The surface of HisH that this minibinder covered is built mostly from strands, with loops and a little helix alongside, and it mixes aromatic and aliphatic side chains with polar and charged ones. The target was an archaeal version of the protein, a subunit of imidazole glycerol phosphate synthase.

Target sequence: MITIVDYGTGNLRSVQKALQRYYSEVVVSNDAEHIRESKGLVLPGVGAFGDAIEELEQSRLFDLLKRIIPTKPTLGICLGMQLMLDRSEESPGVKGFGVVPGYVRKLVIKKSIRVPHTGWNHVTGVKEPYFSGFAYFNHAYYCDVVDKDIVTAFSLHGIRFCVIFKQETILGLQFHPEKSKTIGENILNYWVKQVNLA

Starting binder, 75 residues: MKIKGVEFSDKEINLMLEMMKKFKDELFEIQRDQIESGEIDINNPEDYKNLIDDRIELLVKIVEGVIDRFITRKQ

Co-folded model of the target and the binder:
Amino acid sequence: MITIVDYGTGNLRSVQKALQRYYSEVVVSNDAEHIRESKGLVLPGVGAFGDAIEELEQSRLFDLLKRIIPTKPTLGICLGMQLMLDRSEESPGVKGFGVVPGYVRKLVIKKSIRVPHTGWNHVTGVKEPYFSGFAYFNHAYYCDVVDKDIVTAFSLHGIRFCVIFKQETILGLQFHPEKSKTIGENILNYWVKQVNLA
Amino acid sequence: MKIKGVEFSDKEINLMLEMMKKFKDELFEIQRDQIESGEIDINNPEDYKNLIDDRIELLVKIVEGVIDRFITRKQ
């Protein structure tokens, strides 16, 4: 069973449908037992960092996820990638899971560069596992991770920023694989294979 | 040939060019799909200007991204 964790953010059904191409039992849930029993976890989402953390605390899932994320294959998508870090400029004073050391920072871009970063952009894979191609983005913040060796892909949008990180069983994507053609399909299939091997 | 102070062989340059062409073809396919779906109306002057601006910007990003990959691989 793969659980897509529901903490009150949108886009859950699109992620579920995209994963169901590769894995039969994909559930959307905020139930602690589903999270504990799952072979793989997905942290999806759009929306504010602080709102997601508040919902996880009110649902009593924050401490559980902090403990369990490092123990099984976990996929963080957009907001879900960012929640794995220590803190965010989007929500000062709010702690993330801290399972990937780092800080979420605002895309601060001058002159002719649009924020939020919305639309198709090229992803450049620079380290194993290599994933390169066009992906769909919709974000105003990015992950500034402490350990640069876990960054496997970058993109350019005024700055060069982390698009994919991989730390042991944790995989974070700043783009939306469920809205990205070839690169999205390839990386979801790759991640499901990691779930099956675990 | 030197790019950003790093020496590349003729074989490496040819591989870069092949990757750039592949990603350019992918970009043009995405933009074609946007036109066919009606997301972009090429008869609307603002849509057409944005299409050309996006194409130029993203082609530059392809070039920079491919070069970055090959420089990183050597280091």

Every structure and binding effect described here was predicted by computation, not measured.

Two binder helices formed the starting interface. On the first, F23 lay against the target's H122, S132 and G133, while E26, L27 and I30 gathered around the target's F134. On the second, L58 and I62 met that same ring, and K61, E64, D68 and R69 spread the footprint to the target's L156, H157, R160 and Y130. This design was the first lead.

The first step was E57W, on the binder's second helix. Of the two designs, the current lead was predicted to be the better binder. E57 had made no lasting contact with the target, yet with tryptophan there the complex could not be modelled reliably. No lost contact explains that, though the large ring may have been hard to accommodate.

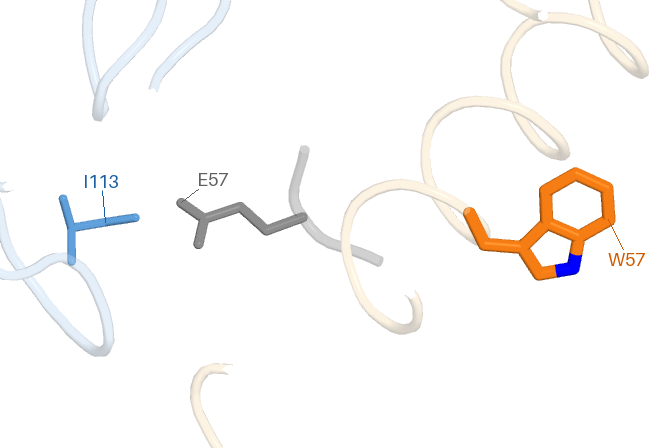
E57W laid onto the earlier pose near the target's I113, with the old side chain in gray, the new one in orange and target residues in blue. Only one of the repeated predictions is pictured each time, with dashes for its possible hydrogen bonds; the text counts only contacts that most of the models share.

Next came E26Q, on the first helix, which was predicted to bind about as well as the current lead. The glutamate had rested against the target's F134, whereas the glutamine hydrogen-bonded to that residue's backbone, and the binder's K61 gained a backbone hydrogen bond with the target's H122. The charge seemed dispensable when length and polarity were preserved, but the lead kept E26.

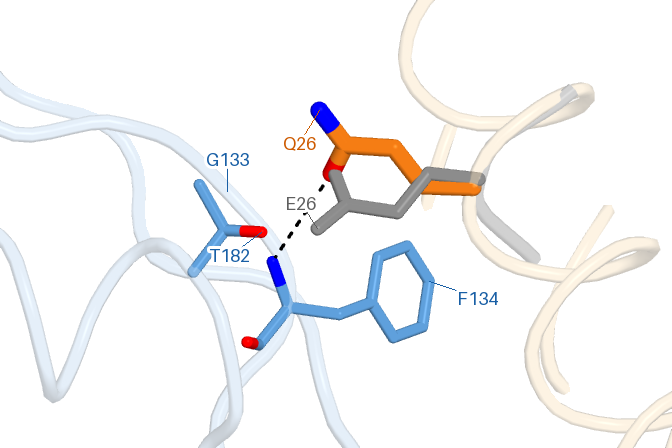
E26Q beside the target's G133, F134 and T182.

Carrying F23R/D54H, one change on each helix, the binder was expected to bind worse than the current lead. F23 had covered the target's H122, S132 and G133, while D54 had no regular partner. The variant gave no trustworthy pose and was dropped. Trading a packed ring for a flexible, charged side chain is a plausible cause, although the two changes were not separated.

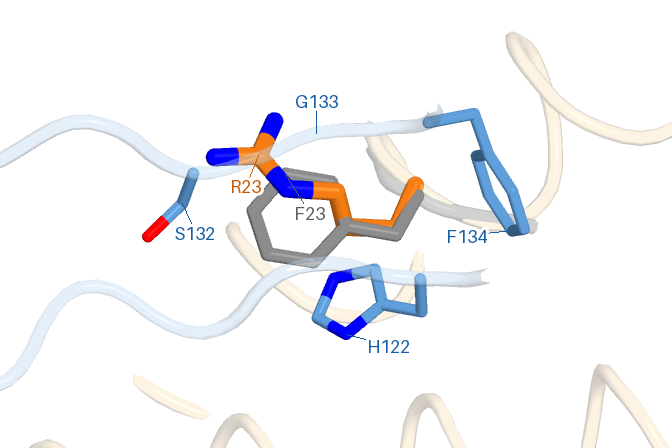
F23R with the target's H122, S132, G133 and F134.

With N50D/E64I, both on the second helix, predicted binding improved, and the variant became the current lead. Position 50, previously unengaged, now formed a salt bridge with the target's R114. E64 had leaned on the target's L156, which I64 only grazed. A nonpolar side chain is a natural neighbour for leucine, but this step alone could not assign the credit.

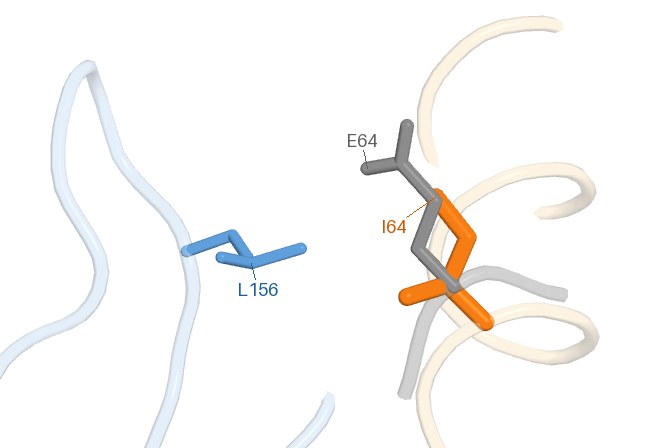
E64I next to the target's L156.

The binder was then modified by L27W, and its predicted affinity fell sharply. From the first helix, L27 had sat against the target's F134. With tryptophan, no convincing bound arrangement emerged, suggesting too little room for a double ring. The leucine stayed.

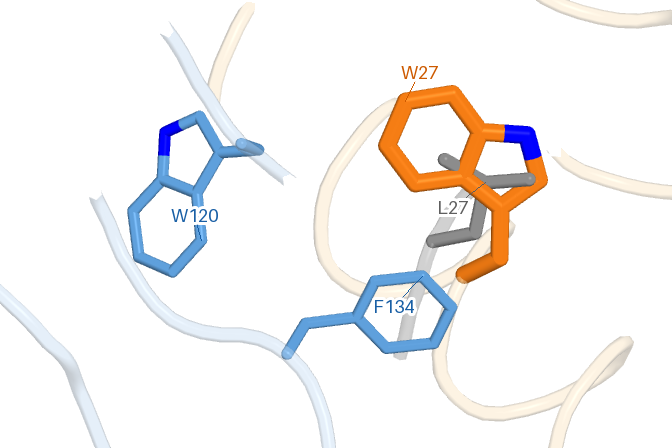
L27W with the target's W120 and F134.

Between the current lead and a D50N variant, the better predicted binder was the variant, which took over. Restoring the original asparagine removed the salt bridge to the target's R114, while farther along the second helix T72 settled against the target's V126. An exposed salt bridge may barely repay the cost of taking its charges out of water. The lead now differed from the start only by E64I, which pointed to that change as the source of the earlier gain.

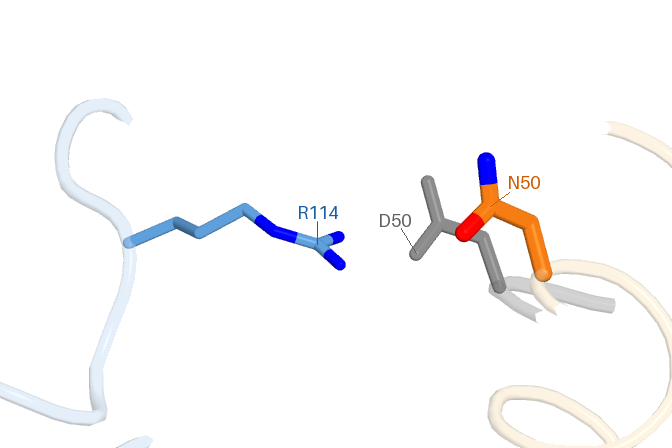
D50N near the target's R114.

Versus the current lead, L27P/I30V was predicted to bind far worse. Both original residues had touched the target's F134, and I30 had also reached its W120 and K181. The variant could not be placed with confidence and was set aside. Proline probably disturbed the first helix, and the shorter valine may have weakened the packing as well.

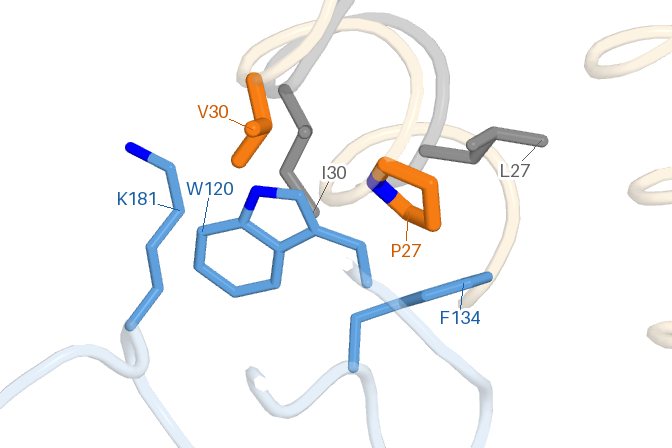
L27P/I30V laid onto the earlier pose, with the target's W120, F134 and K181.

With E26Y in place, the binder was modelled as binding far worse than the current lead. In that lead, E26 both lay against the target's F134 and hydrogen-bonded to its backbone. Tyrosine left the pose uncertain and was not kept. Since glutamine had been tolerated, the ring's size and shape were likelier culprits than the loss of charge.

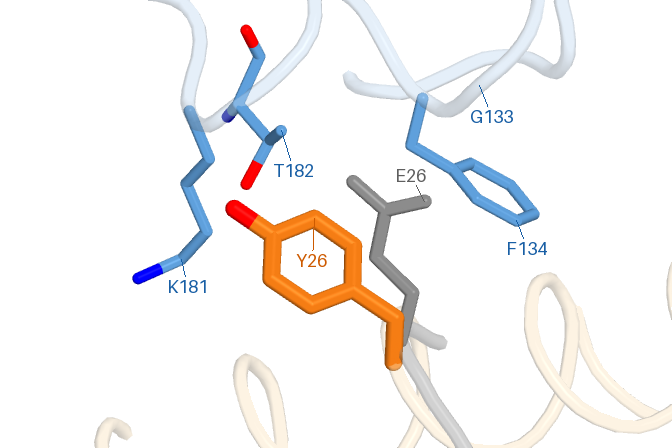
E26Y laid onto the earlier pose, with the target's G133, F134, K181 and T182.

For I62S, on the second helix, computed binding improved, giving a new lead. Serine touched the same target residues as isoleucine, H122 and F134, so the contacts do not explain the gain. A smaller, more polar side chain may simply have fitted more comfortably beside the histidine.

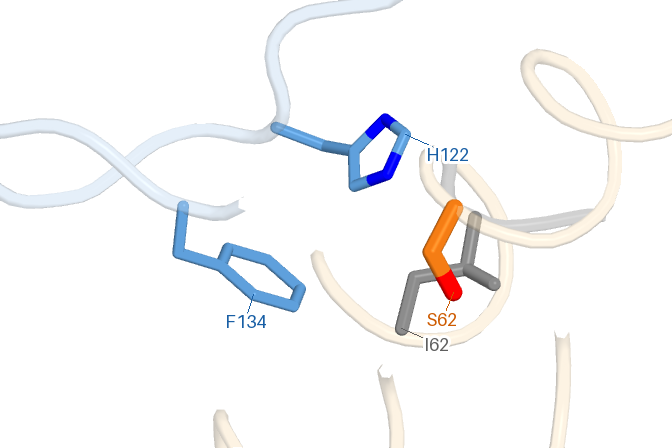
I62S against the target's H122 and F134.

The next step introduced F23S/L27W into the first helix, and predicted affinity dropped steeply. S23 touched the target's F134 but gave up the phenylalanine's contacts with H122, S132 and G133. W27 reached the target's W120 as well as F134, while the binder's K61 stopped packing against the target's L156. L27W had already been very costly alone, and shrinking its neighbour did not rescue it. Neither change was retained.

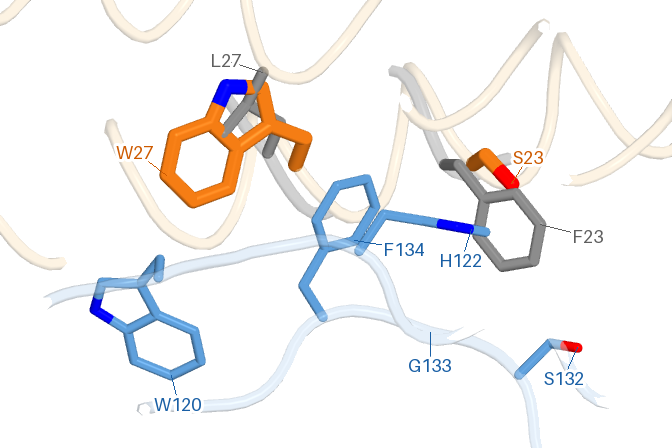
F23S/L27W with the target's W120, H122, S132, G133 and F134.

Of the current lead and the F23H/S62I variant, neither was clearly the better predicted binder. H23 preserved the phenylalanine's contacts and added a hydrogen bond to the target's H122. I62 had the same partners as serine, and the binder's R69 gained a hydrogen bond to the backbone of the target's G125. Because isoleucine had earlier ranked below serine, the histidine may have offset its return. The lead kept F23 and S62.

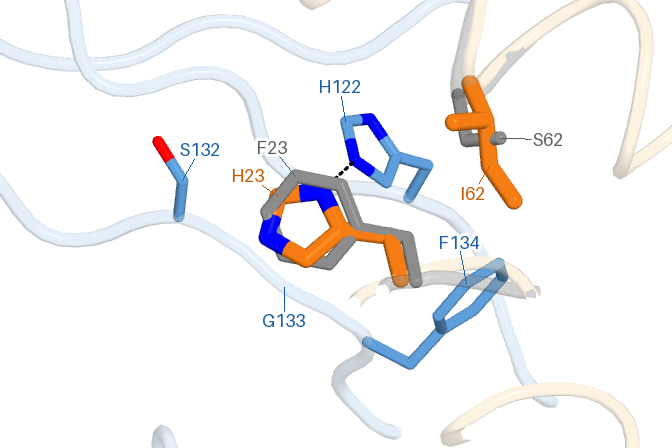
F23H/S62I with the target's H122, S132, G133 and F134.

Against the current lead, E26D/L58Q was expected to bind far worse. E26 had bonded to the backbone of the target's F134, and L58 had nestled against the target's W120, N121 and F134. The variant had no dependable pose and was discarded. Aspartate may have been too short for the hydrogen bond, or glutamine too polar for the aromatic patch, or both.

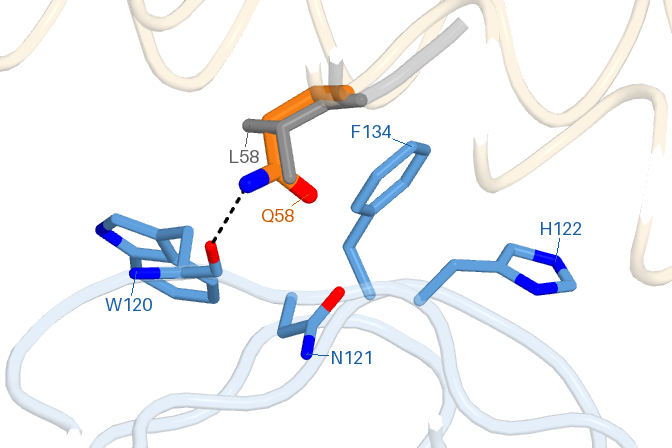
L58Q with the target's W120, N121, H122 and F134.

Bearing Q34L/I64M, the binder was predicted to bind worse than the current lead, which stood. On the first helix, position 34 only brushed the target's W120 with either side chain. On the second, I64 had by now settled against the target's L156, which methionine scarcely reached. That looser contact may account for the decline, though Q34L could have contributed.

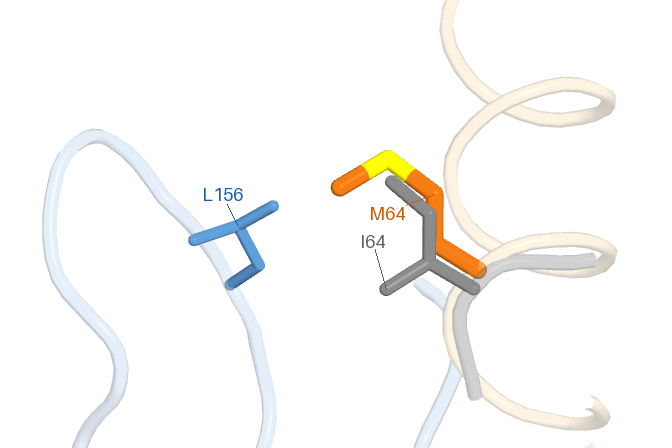
I64M next to the target's L156.

With L58V/S62D, both on the second helix, predicted binding deteriorated badly. L58 and S62 had together covered the target's W120, N121, H122 and F134, and no reliable complex was obtained for their replacements. Valine has less reach than leucine and suits helices less well, while aspartate would bring a charge up against the F134 ring. Either could have done the damage, and neither was carried forward.

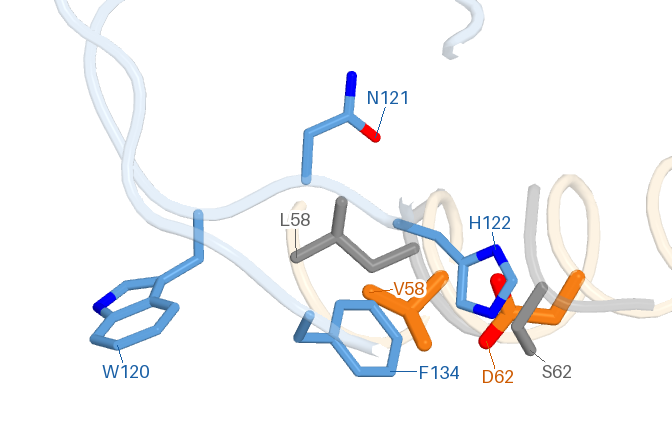
L58V/S62D laid onto the earlier pose, with the target's W120, N121, H122 and F134.

When the binder was altered by E26L, its computed affinity fell a long way. L26 found no steady partner, and the whole binder shifted: L58 and S62 came away from the target's F134, and K61 lost its packing against the target's L156. A leucine side chain cannot hydrogen-bond, so the polar link from position 26 may have helped hold both helices in register. The lead kept its glutamate.

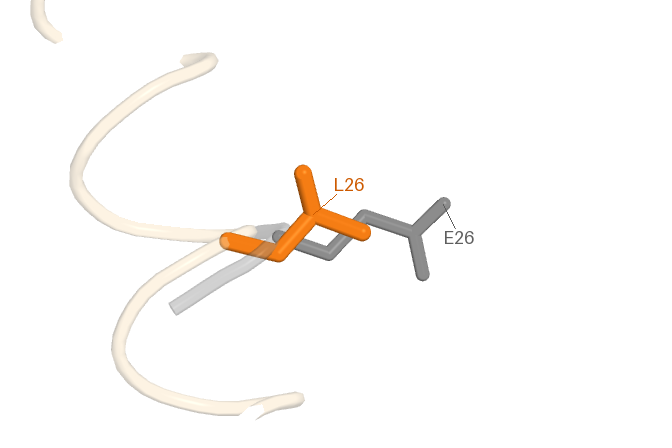
E26L, with the old binder laid onto the new pose.

The best design overall was the start plus I62S/E64I. It was predicted to bind far better than the starting design, with a confidently modelled interface.

Final sequence: MKIKGVEFSDKEINLMLEMMKKFKDELFEIQRDQIESGEIDINNPEDYKNLIDDRIELLVKSVIGVIDRFITRKQ

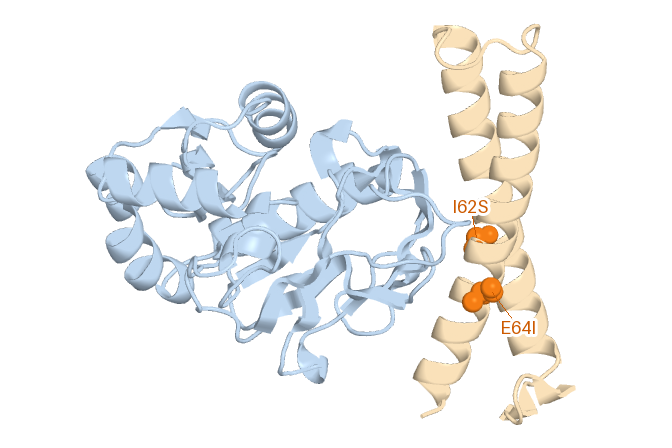
The final complex, with the target in pale blue, the binder in pale orange and the side chains that differ from the start as orange spheres.

The predictions favored a binder that surrounded the target's F134 and nearby W120 with medium-sized aliphatic side chains, namely L27, I30 and L58. Beside them, position 26 did best with glutamate or glutamine, both able to hydrogen-bond to the target's backbone. Position 23 suited a ring against the target's H122, either phenylalanine or, in the one pairing tried, histidine. Serine was preferred to isoleucine at 62, and isoleucine to glutamate at 64, facing the target's L156.

Around that core lay contacts that no step tested directly. The binder's D33 and D68 formed salt bridges with the target's K181 and R160, K61 bonded to the backbone of the target's L156, and R69 and T72 rested on the target's Y130 and V126. A salt bridge from position 50 was not worth keeping. The predictions disfavored tryptophan at 27 or 57 and tyrosine or leucine at 26, along with paired changes that put proline in the first helix, removed the ring at 23, replaced L58 or placed a charge at 62.